# Reviewing changes to a minibinder against a putative pterin-4-alpha-carbinolamine dehydratase

An arginine stands at one end of a largely nonpolar helical face on the target, a bacterial putative pterin-4-alpha-carbinolamine dehydratase. Its side chain offers both a charged tip and a hydrocarbon stem. An 86-residue helical minibinder was modelled against this face, and each mutant was compared with the current lead. All structures and binding effects described here are computational estimates that only experiments could confirm.

Target sequence: MTRRRLLDEHEIDELVEAHPRWRREGDRLVAVFDFADFTAAFAWMTAVALISERLDHHPDWSNSWNHVEVRLSTHSAGGVTDLDRAWVDAVEALELTPRT

Starting binder: MSEDELILIIANAVGFVVKAVEEGLSIEDALKAFKNSDDPDLRRYYRSYKTFLKLAKEAPNIESKIMRRLISIGLSIINSLIKLIQ

This is the structural model for those sequences.
Amino acid sequence: MTRRRLLDEHEIDELVEAHPRWRREGDRLVAVFDFADFTAAFAWMTAVALISERLDHHPDWSNSWNHVEVRLSTHSAGGVTDLDRAWVDAVEALELTPRT
Amino acid sequence: MSEDELILIIANAVGFVVKAVEEGLSIEDALKAFKNSDDPDLRRYYRSYKTFLKLAKEAPNIESKIMRRLISIGLSIINSLIKLIQ
Repeated sequence: MTRRRLLDEHEIDELVEAHPRWRREGDRLVAVFDFADFTAAFAWMTAVALISERLDHHPDWSNSWNHVEVRLSTHSAGGVTDLDRAWVDAVEALELTPRT
Repeated sequence: MSEDELILIIANAVGFVVKAVEEGLSIEDALKAFKNSDDPDLRRYYRSYKTFLKLAKEAPNIESKIMRRLISIGLSIINSLIKLIQ
């Protein structure tokens, strides 16, 4: 079994509906996260880094103070795969999501 | 303990050190200031830092290779950040 299967349009639609913070942008998934302060953002980034190491799959991302932007795809497959979905599901399950 | 619980402990322990750096506090002073802070986030950072130190000392006895790897990564991050406290 290949480890990296491209998601079809229906699967991507379902993923975005399940996780409204995420949107499809071309061949990748994009989300923005806002936190109360830098420490909360960096703590969240630490958890995401650990998830990324567990999955051996790492996003392109940037951080400015309390703001984090994430861009995710499987470059070797040329798009969004089941590994990207697993990554999004794991990250969105974290109990470190932004507060109001 | 689950992997997800450990990840949250590490994340909040890193939050402890980051906050100490931001406040210009030594680890000792941050421990005193955060333990009984009115801010629940600071209290959680304190508790997670203390818990993580215990887990790090017990890491050789932890059977899960994934758990030991996560602890090792957490230690590496924390030790690097602590160098900023001068």

In the starting model, the arginine, R54, formed salt bridges with binder E3 and D4. The binder's first helix ran past target L50, A47, T46 and F42 to reach T39, F38 and the loop residue D37. Its fourth helix also met target L50, and its third helix met T39.

## I7Y

The I7Y mutant underperformed the starting design in silico. On the binder's first helix, I7 had rested against target A47 and L50, but tyrosine left the binder without a reliable placement. A long ring with a polar tip may have been hard to accommodate on this aliphatic patch.

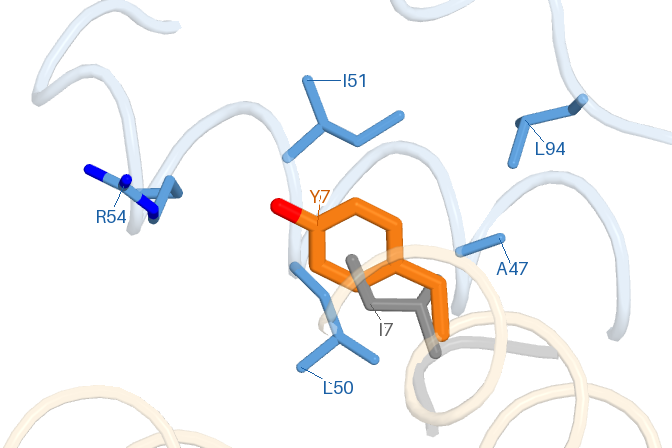
I7Y is shown with target A47, L50, I51, R54 and L94, with the old side chain in gray, the new one in orange and target residues in blue. Throughout, dashed lines are the polar contacts of just the one model drawn; a bond that most other predictions lack is treated as absent in the text.

## I73A

I73A was predicted to diminish binding, so the starting design remained the current lead. From the fourth helix, binder I73 had touched target L50 and E53. The alanine mutant's position on the target was uncertain, though a lone methyl group would plausibly cover less of L50.

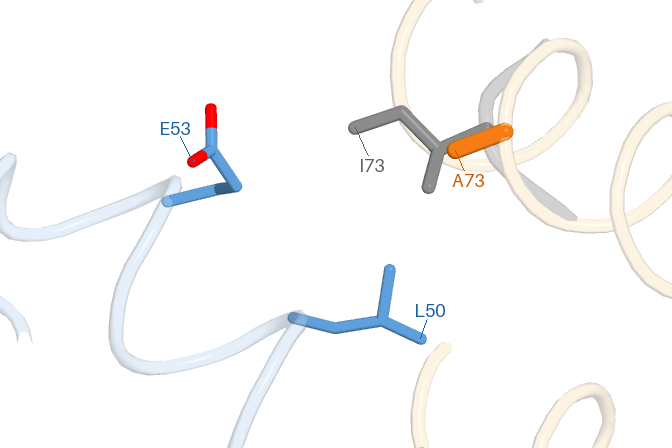
I73A is shown with target L50 and E53.

## V14F

V14F also underperformed the starting design in silico. Binder V14, midway along the first helix, had lain against target F42 and T46. Aromatic rings can stack favorably, but no convincing arrangement emerged here, perhaps because phenylalanine needed more room than the facing helices allowed.

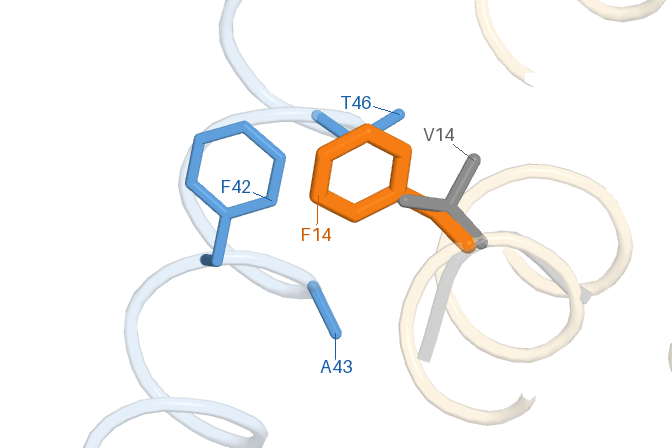
V14F, laid onto the earlier design's pose, is shown with target F42, A43 and T46.

## L70F

L70F was predicted to boost binding greatly, and this mutant became the current lead. On the binder's fourth helix, leucine had contacted target L50. Phenylalanine kept that contact and also reached R54. A flat ring can lie along an arginine side chain, so the gain probably came from extending the packed surface from L50 onto R54.

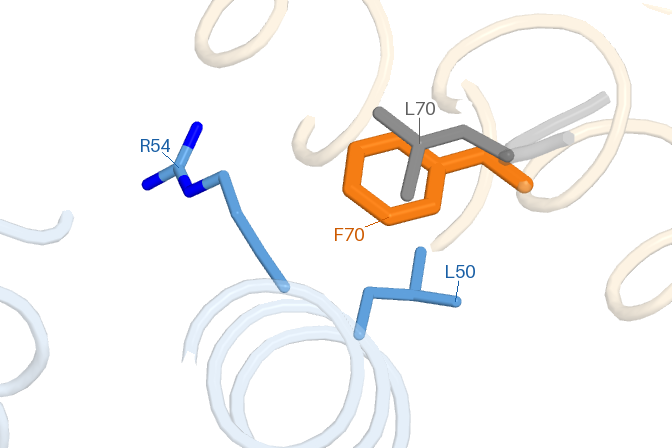
L70F is shown with target L50 and R54.

## E3I

Made on the L70F background, E3I underperformed the current lead by a wide margin in silico. Binder E3, near the start of the first helix, had formed a salt bridge with target R54, which isoleucine only grazed. Such light nonpolar contact apparently could not replace the charge pairing.

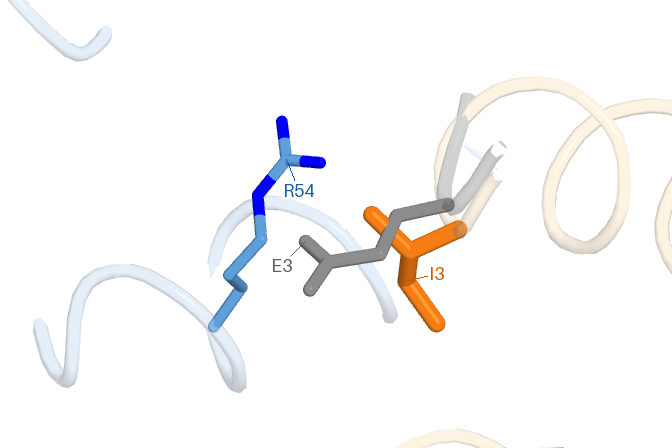
E3I is shown with target R54.

## D4S

Predicted binding diminished sharply with D4S. The salt bridge from binder D4 to target R54 disappeared, and serine found no lasting partner on the target. A short, neutral side chain seemed a poor substitute for the carboxylate, even with the acidic E3 still beside it.

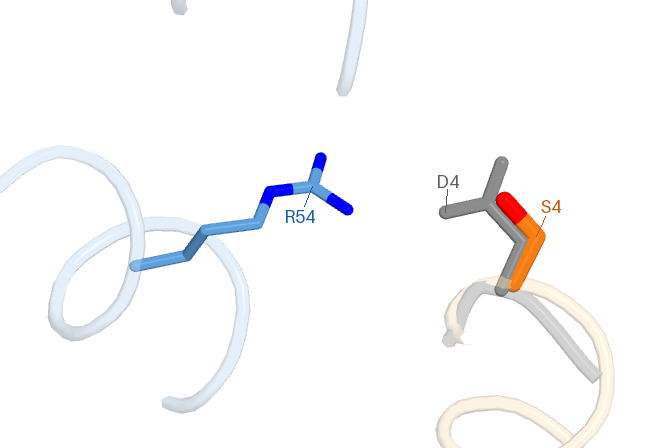
D4S is shown with target R54.

## Y45L

The Y45L mutant fell far short of the current lead in silico. Tyrosine had reached from the binder's third helix to lie against target T39, whereas leucine made no consistent contact with the target. Hydrophobic character alone appeared insufficient, and the ring's length or breadth may have been needed to span the gap.

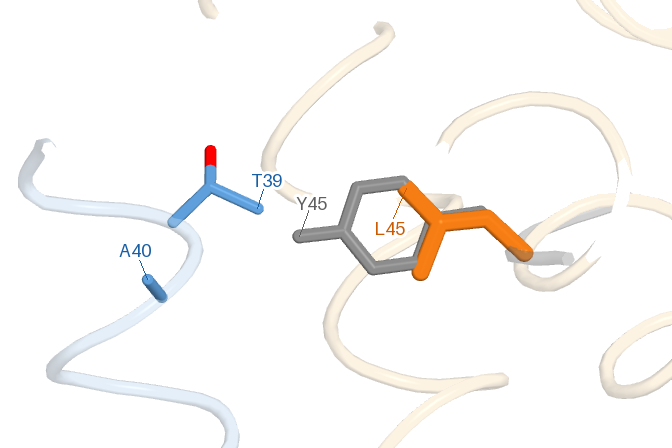
Y45L is shown with target T39 and A40.

## K19N

K19N was predicted to diminish binding substantially. On the binder's first helix, K19 had paired its charge with target D37 while leaning on T39. Asparagine lost the salt bridge and scarcely reached T39. Lysine's charge and length may both have mattered, but this change removed them together.

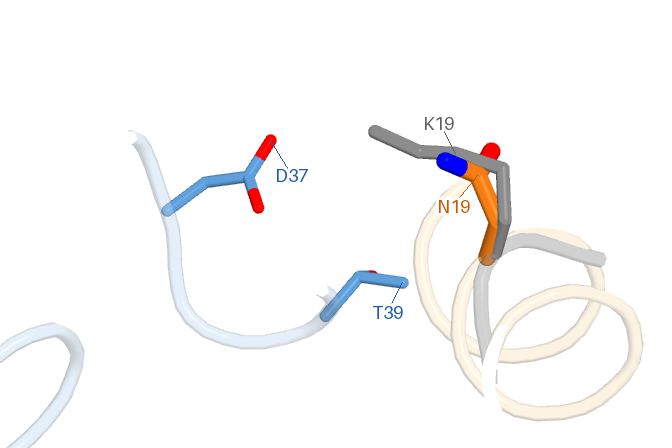
K19N is shown with target D37 and T39.

## D4H

In silico, D4H heavily underperformed the current lead. The binder's histidine settled against L94 in a target loop, and the salt bridge to R54 was lost. Histidine and serine both lack aspartate's negative charge, which suggested a shared cause that the new loop contact could not offset.

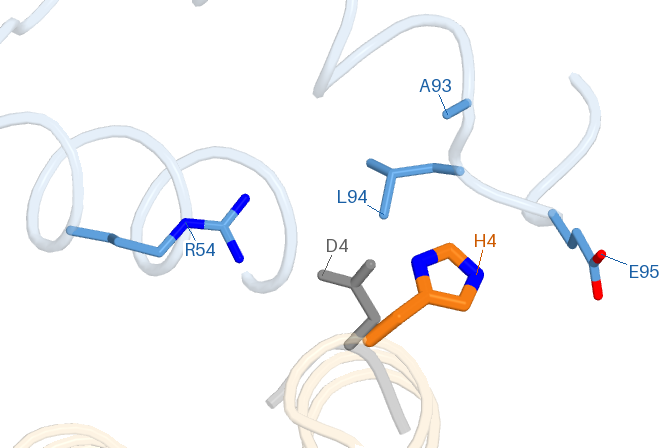
D4H is shown with target R54, A93, L94 and E95.

## F70I

F70I greatly diminished predicted binding, so F70 was retained. Isoleucine at this binder position still touched target L50 but no longer reached R54, much like the original leucine. Both aliphatic residues therefore trailed phenylalanine, supporting the inference that the ring's contact with the arginine was valuable.

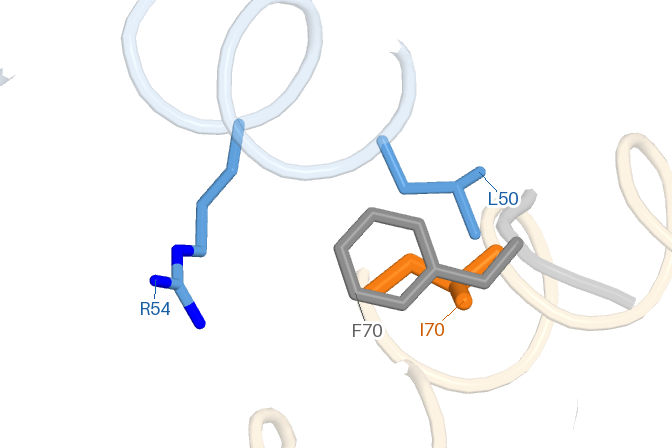
F70I is shown with target L50 and R54.

## L8E

The L8E mutant underperformed markedly in silico. Binder L8, on the first helix, had nestled against the target loop residue L96. Glutamate touched both E95 and L96 and formed a hydrogen bond to the E95 backbone, but it also brought its negative charge close to that of E95. Repulsion and the loss of a leucine pairing probably outweighed the added interactions.

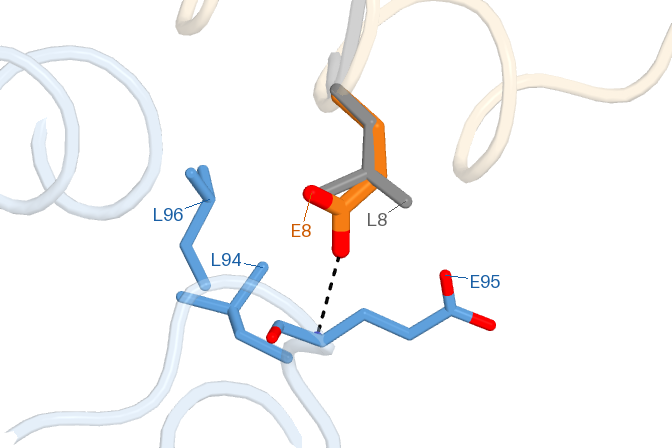
L8E is shown with target L94, E95 and L96.

## I10M

I10M was predicted to diminish binding considerably. Binder I10 had met target L50 from the first helix, and with methionine the complex could not be modelled with confidence. No new contacts were available to explain the loss, although a longer, more flexible chain may have fitted less snugly than branched isoleucine.

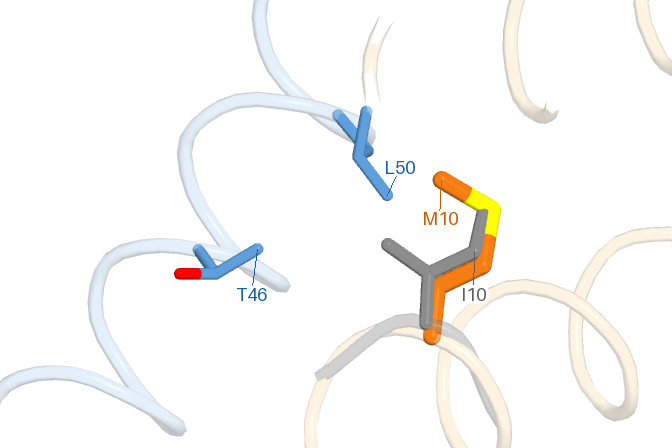
I10M is shown with target T46 and L50.

## I7V

With I7V, the binder strongly underperformed the current lead in silico. Valine contacted target A47 and L50 just as isoleucine had, so the contacts did not account for the result. One possibility was that a side chain shorter by one carbon filled the same space less completely.

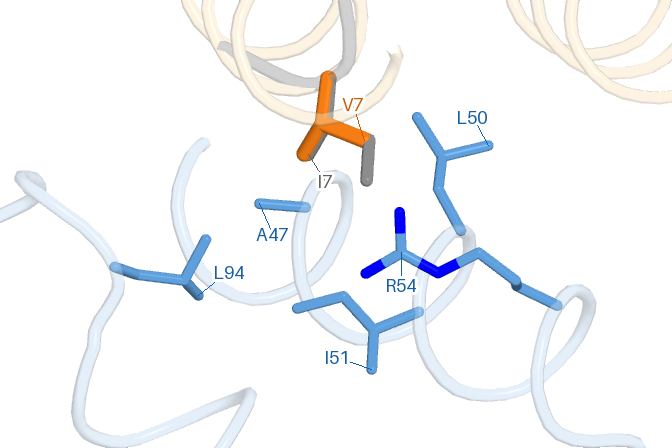
I7V is shown with target A47, L50, I51, R54 and L94.

## G15V

Predicted binding dropped steeply with G15V. Binder G15, on the first helix, had only brushed target T39, and the valine mutant had no dependable binding arrangement. Valine branches right beside the backbone, and that bulk may have kept the binder and target helices from approaching closely.

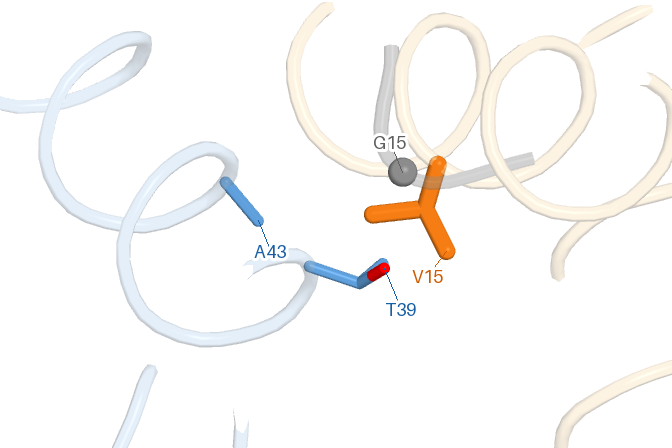
G15V is shown with target T39 and A43.

## E22A

E22A underperformed the current lead by a large margin in silico. Toward the end of the binder's first helix, E22 had formed a hydrogen bond with target T39. Alanine, whose side chain cannot make such a bond, had no persistent target contact, so the change probably removed a polar anchor at this end of the site.

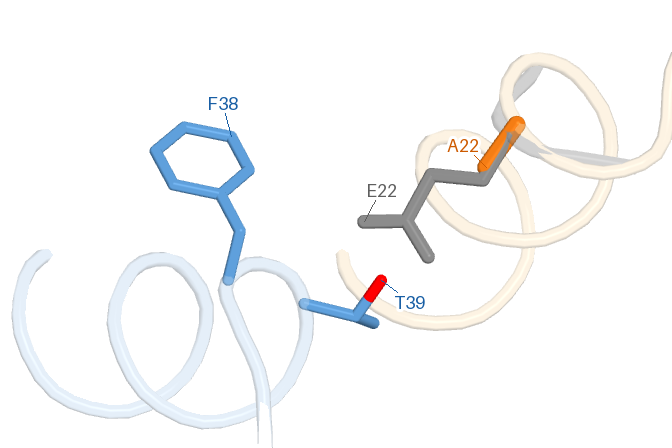
E22A is shown with target F38 and T39.

## I7L

I7L was predicted to diminish binding severely. Binder I7 had fitted against target A47 and L50, but its isomer leucine yielded no well-defined complex. Because the two residues have similar size and hydrophobicity, the result pointed to shape, particularly where the side chain branches.

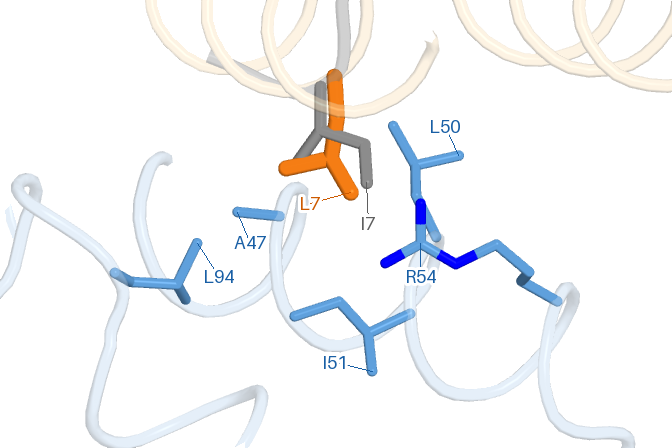
I7L is shown with target A47, L50, I51, R54 and L94.

## E22Q

The E22Q mutant greatly underperformed in silico. The binder's glutamine kept a hydrogen bond to target T39, leaving the loss unexplained by contacts alone. Taken with E22A, this suggested that the carboxylate itself mattered, perhaps as a stronger hydrogen bond acceptor or through its effect on nearby charges.

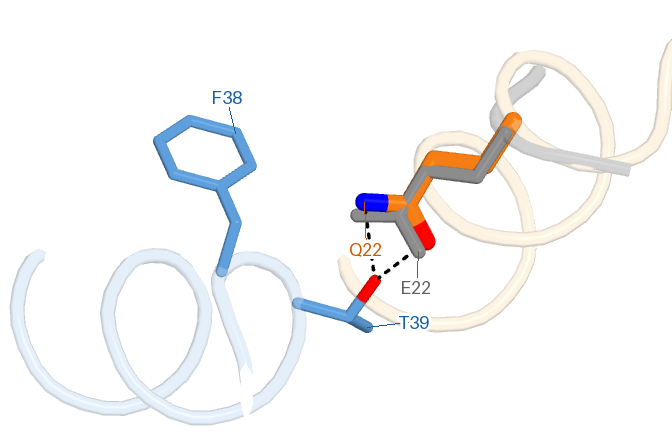
E22Q is shown with target F38 and T39.

## I7F

I7F sharply diminished predicted binding relative to the current lead. The binder's packing against target A47 and L50 gave way to an uncertain placement, as it had with tyrosine. Since phenylalanine has no hydroxyl, polarity alone was unlikely to explain the aromatic results. All the replacements at this position were consistent with a space closely matched to isoleucine.

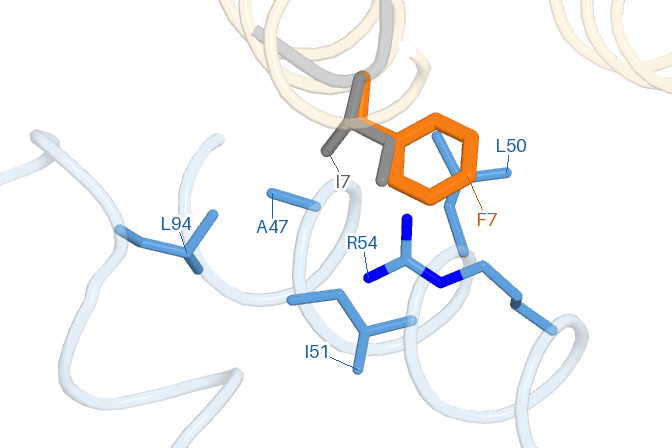
I7F is shown with target A47, L50, I51, R54 and L94.

## G15A

G15A outperformed the current lead in silico and was kept alongside L70F. Where glycine had lightly touched target T39, alanine grazed both T39 and A43, and binder A11 gained packing against A43. A methyl group may have filled a gap too small for valine. Alanine also favors helices more than glycine or valine does, so it may have steadied the binder's first helix.

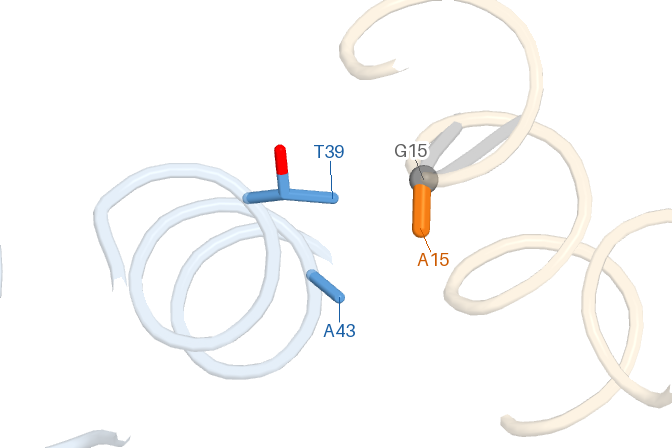
G15A is shown with target T39 and A43.

## G15A/L70F and what the predictions favor

The best design overall was G15A/L70F, which far outperformed the starting design in silico and had a confidently predicted interface.

Final binder: MSEDELILIIANAVAFVVKAVEEGLSIEDALKAFKNSDDPDLRRYYRSYKTFLKLAKEAPNIESKIMRRFISIGLSIINSLIKLIQ

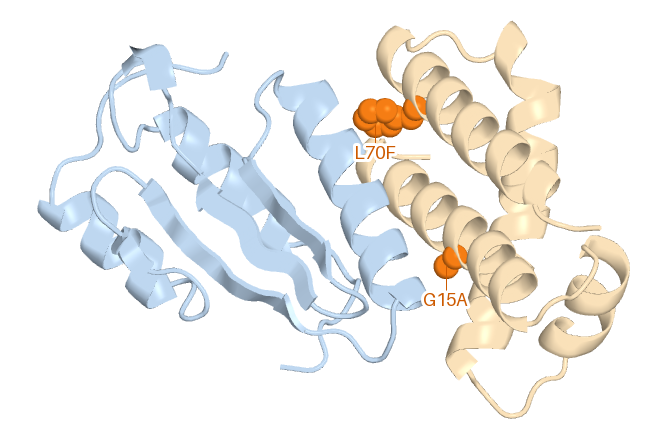
The whole final complex is shown with the target in pale blue, the binder in pale orange and the G15A/L70F side chains as orange spheres.

The final model also had a salt bridge from binder R69 to target E53, while the starting one from binder D41 to target R99 was absent. Binder V14 no longer packed against target T46, nor I73 against E53. The effects of these shifts were not isolated.

The predictions favored closely fitted nonpolar side chains along the target helix. Around target L50, that meant isoleucine at binder positions 7, 10 and 73, plus a phenylalanine at 70 that also reached R54. Near target F42 and A43, compact residues were preferred: valine over phenylalanine at binder position 14, and alanine over both glycine and valine at 15. Binder L8 suited target L96, and binder Y45 reached T39. Binder A11 and V18 also lined the interface, but neither was varied.

At the ends of the site, the predictions favored charged binder residues: E3 and D4 facing target R54, K19 facing D37, and E22 bonding to T39. They argued against neutralizing these residues, placing an acid beside target E95, shortening binder positions 45 or 73, or adding substantial bulk at 7, 14 or 15. Even conservative changes such as I7V and E22Q were predicted to be costly, so the favored binder kept the shape and charge of these side chains as well as their contacts.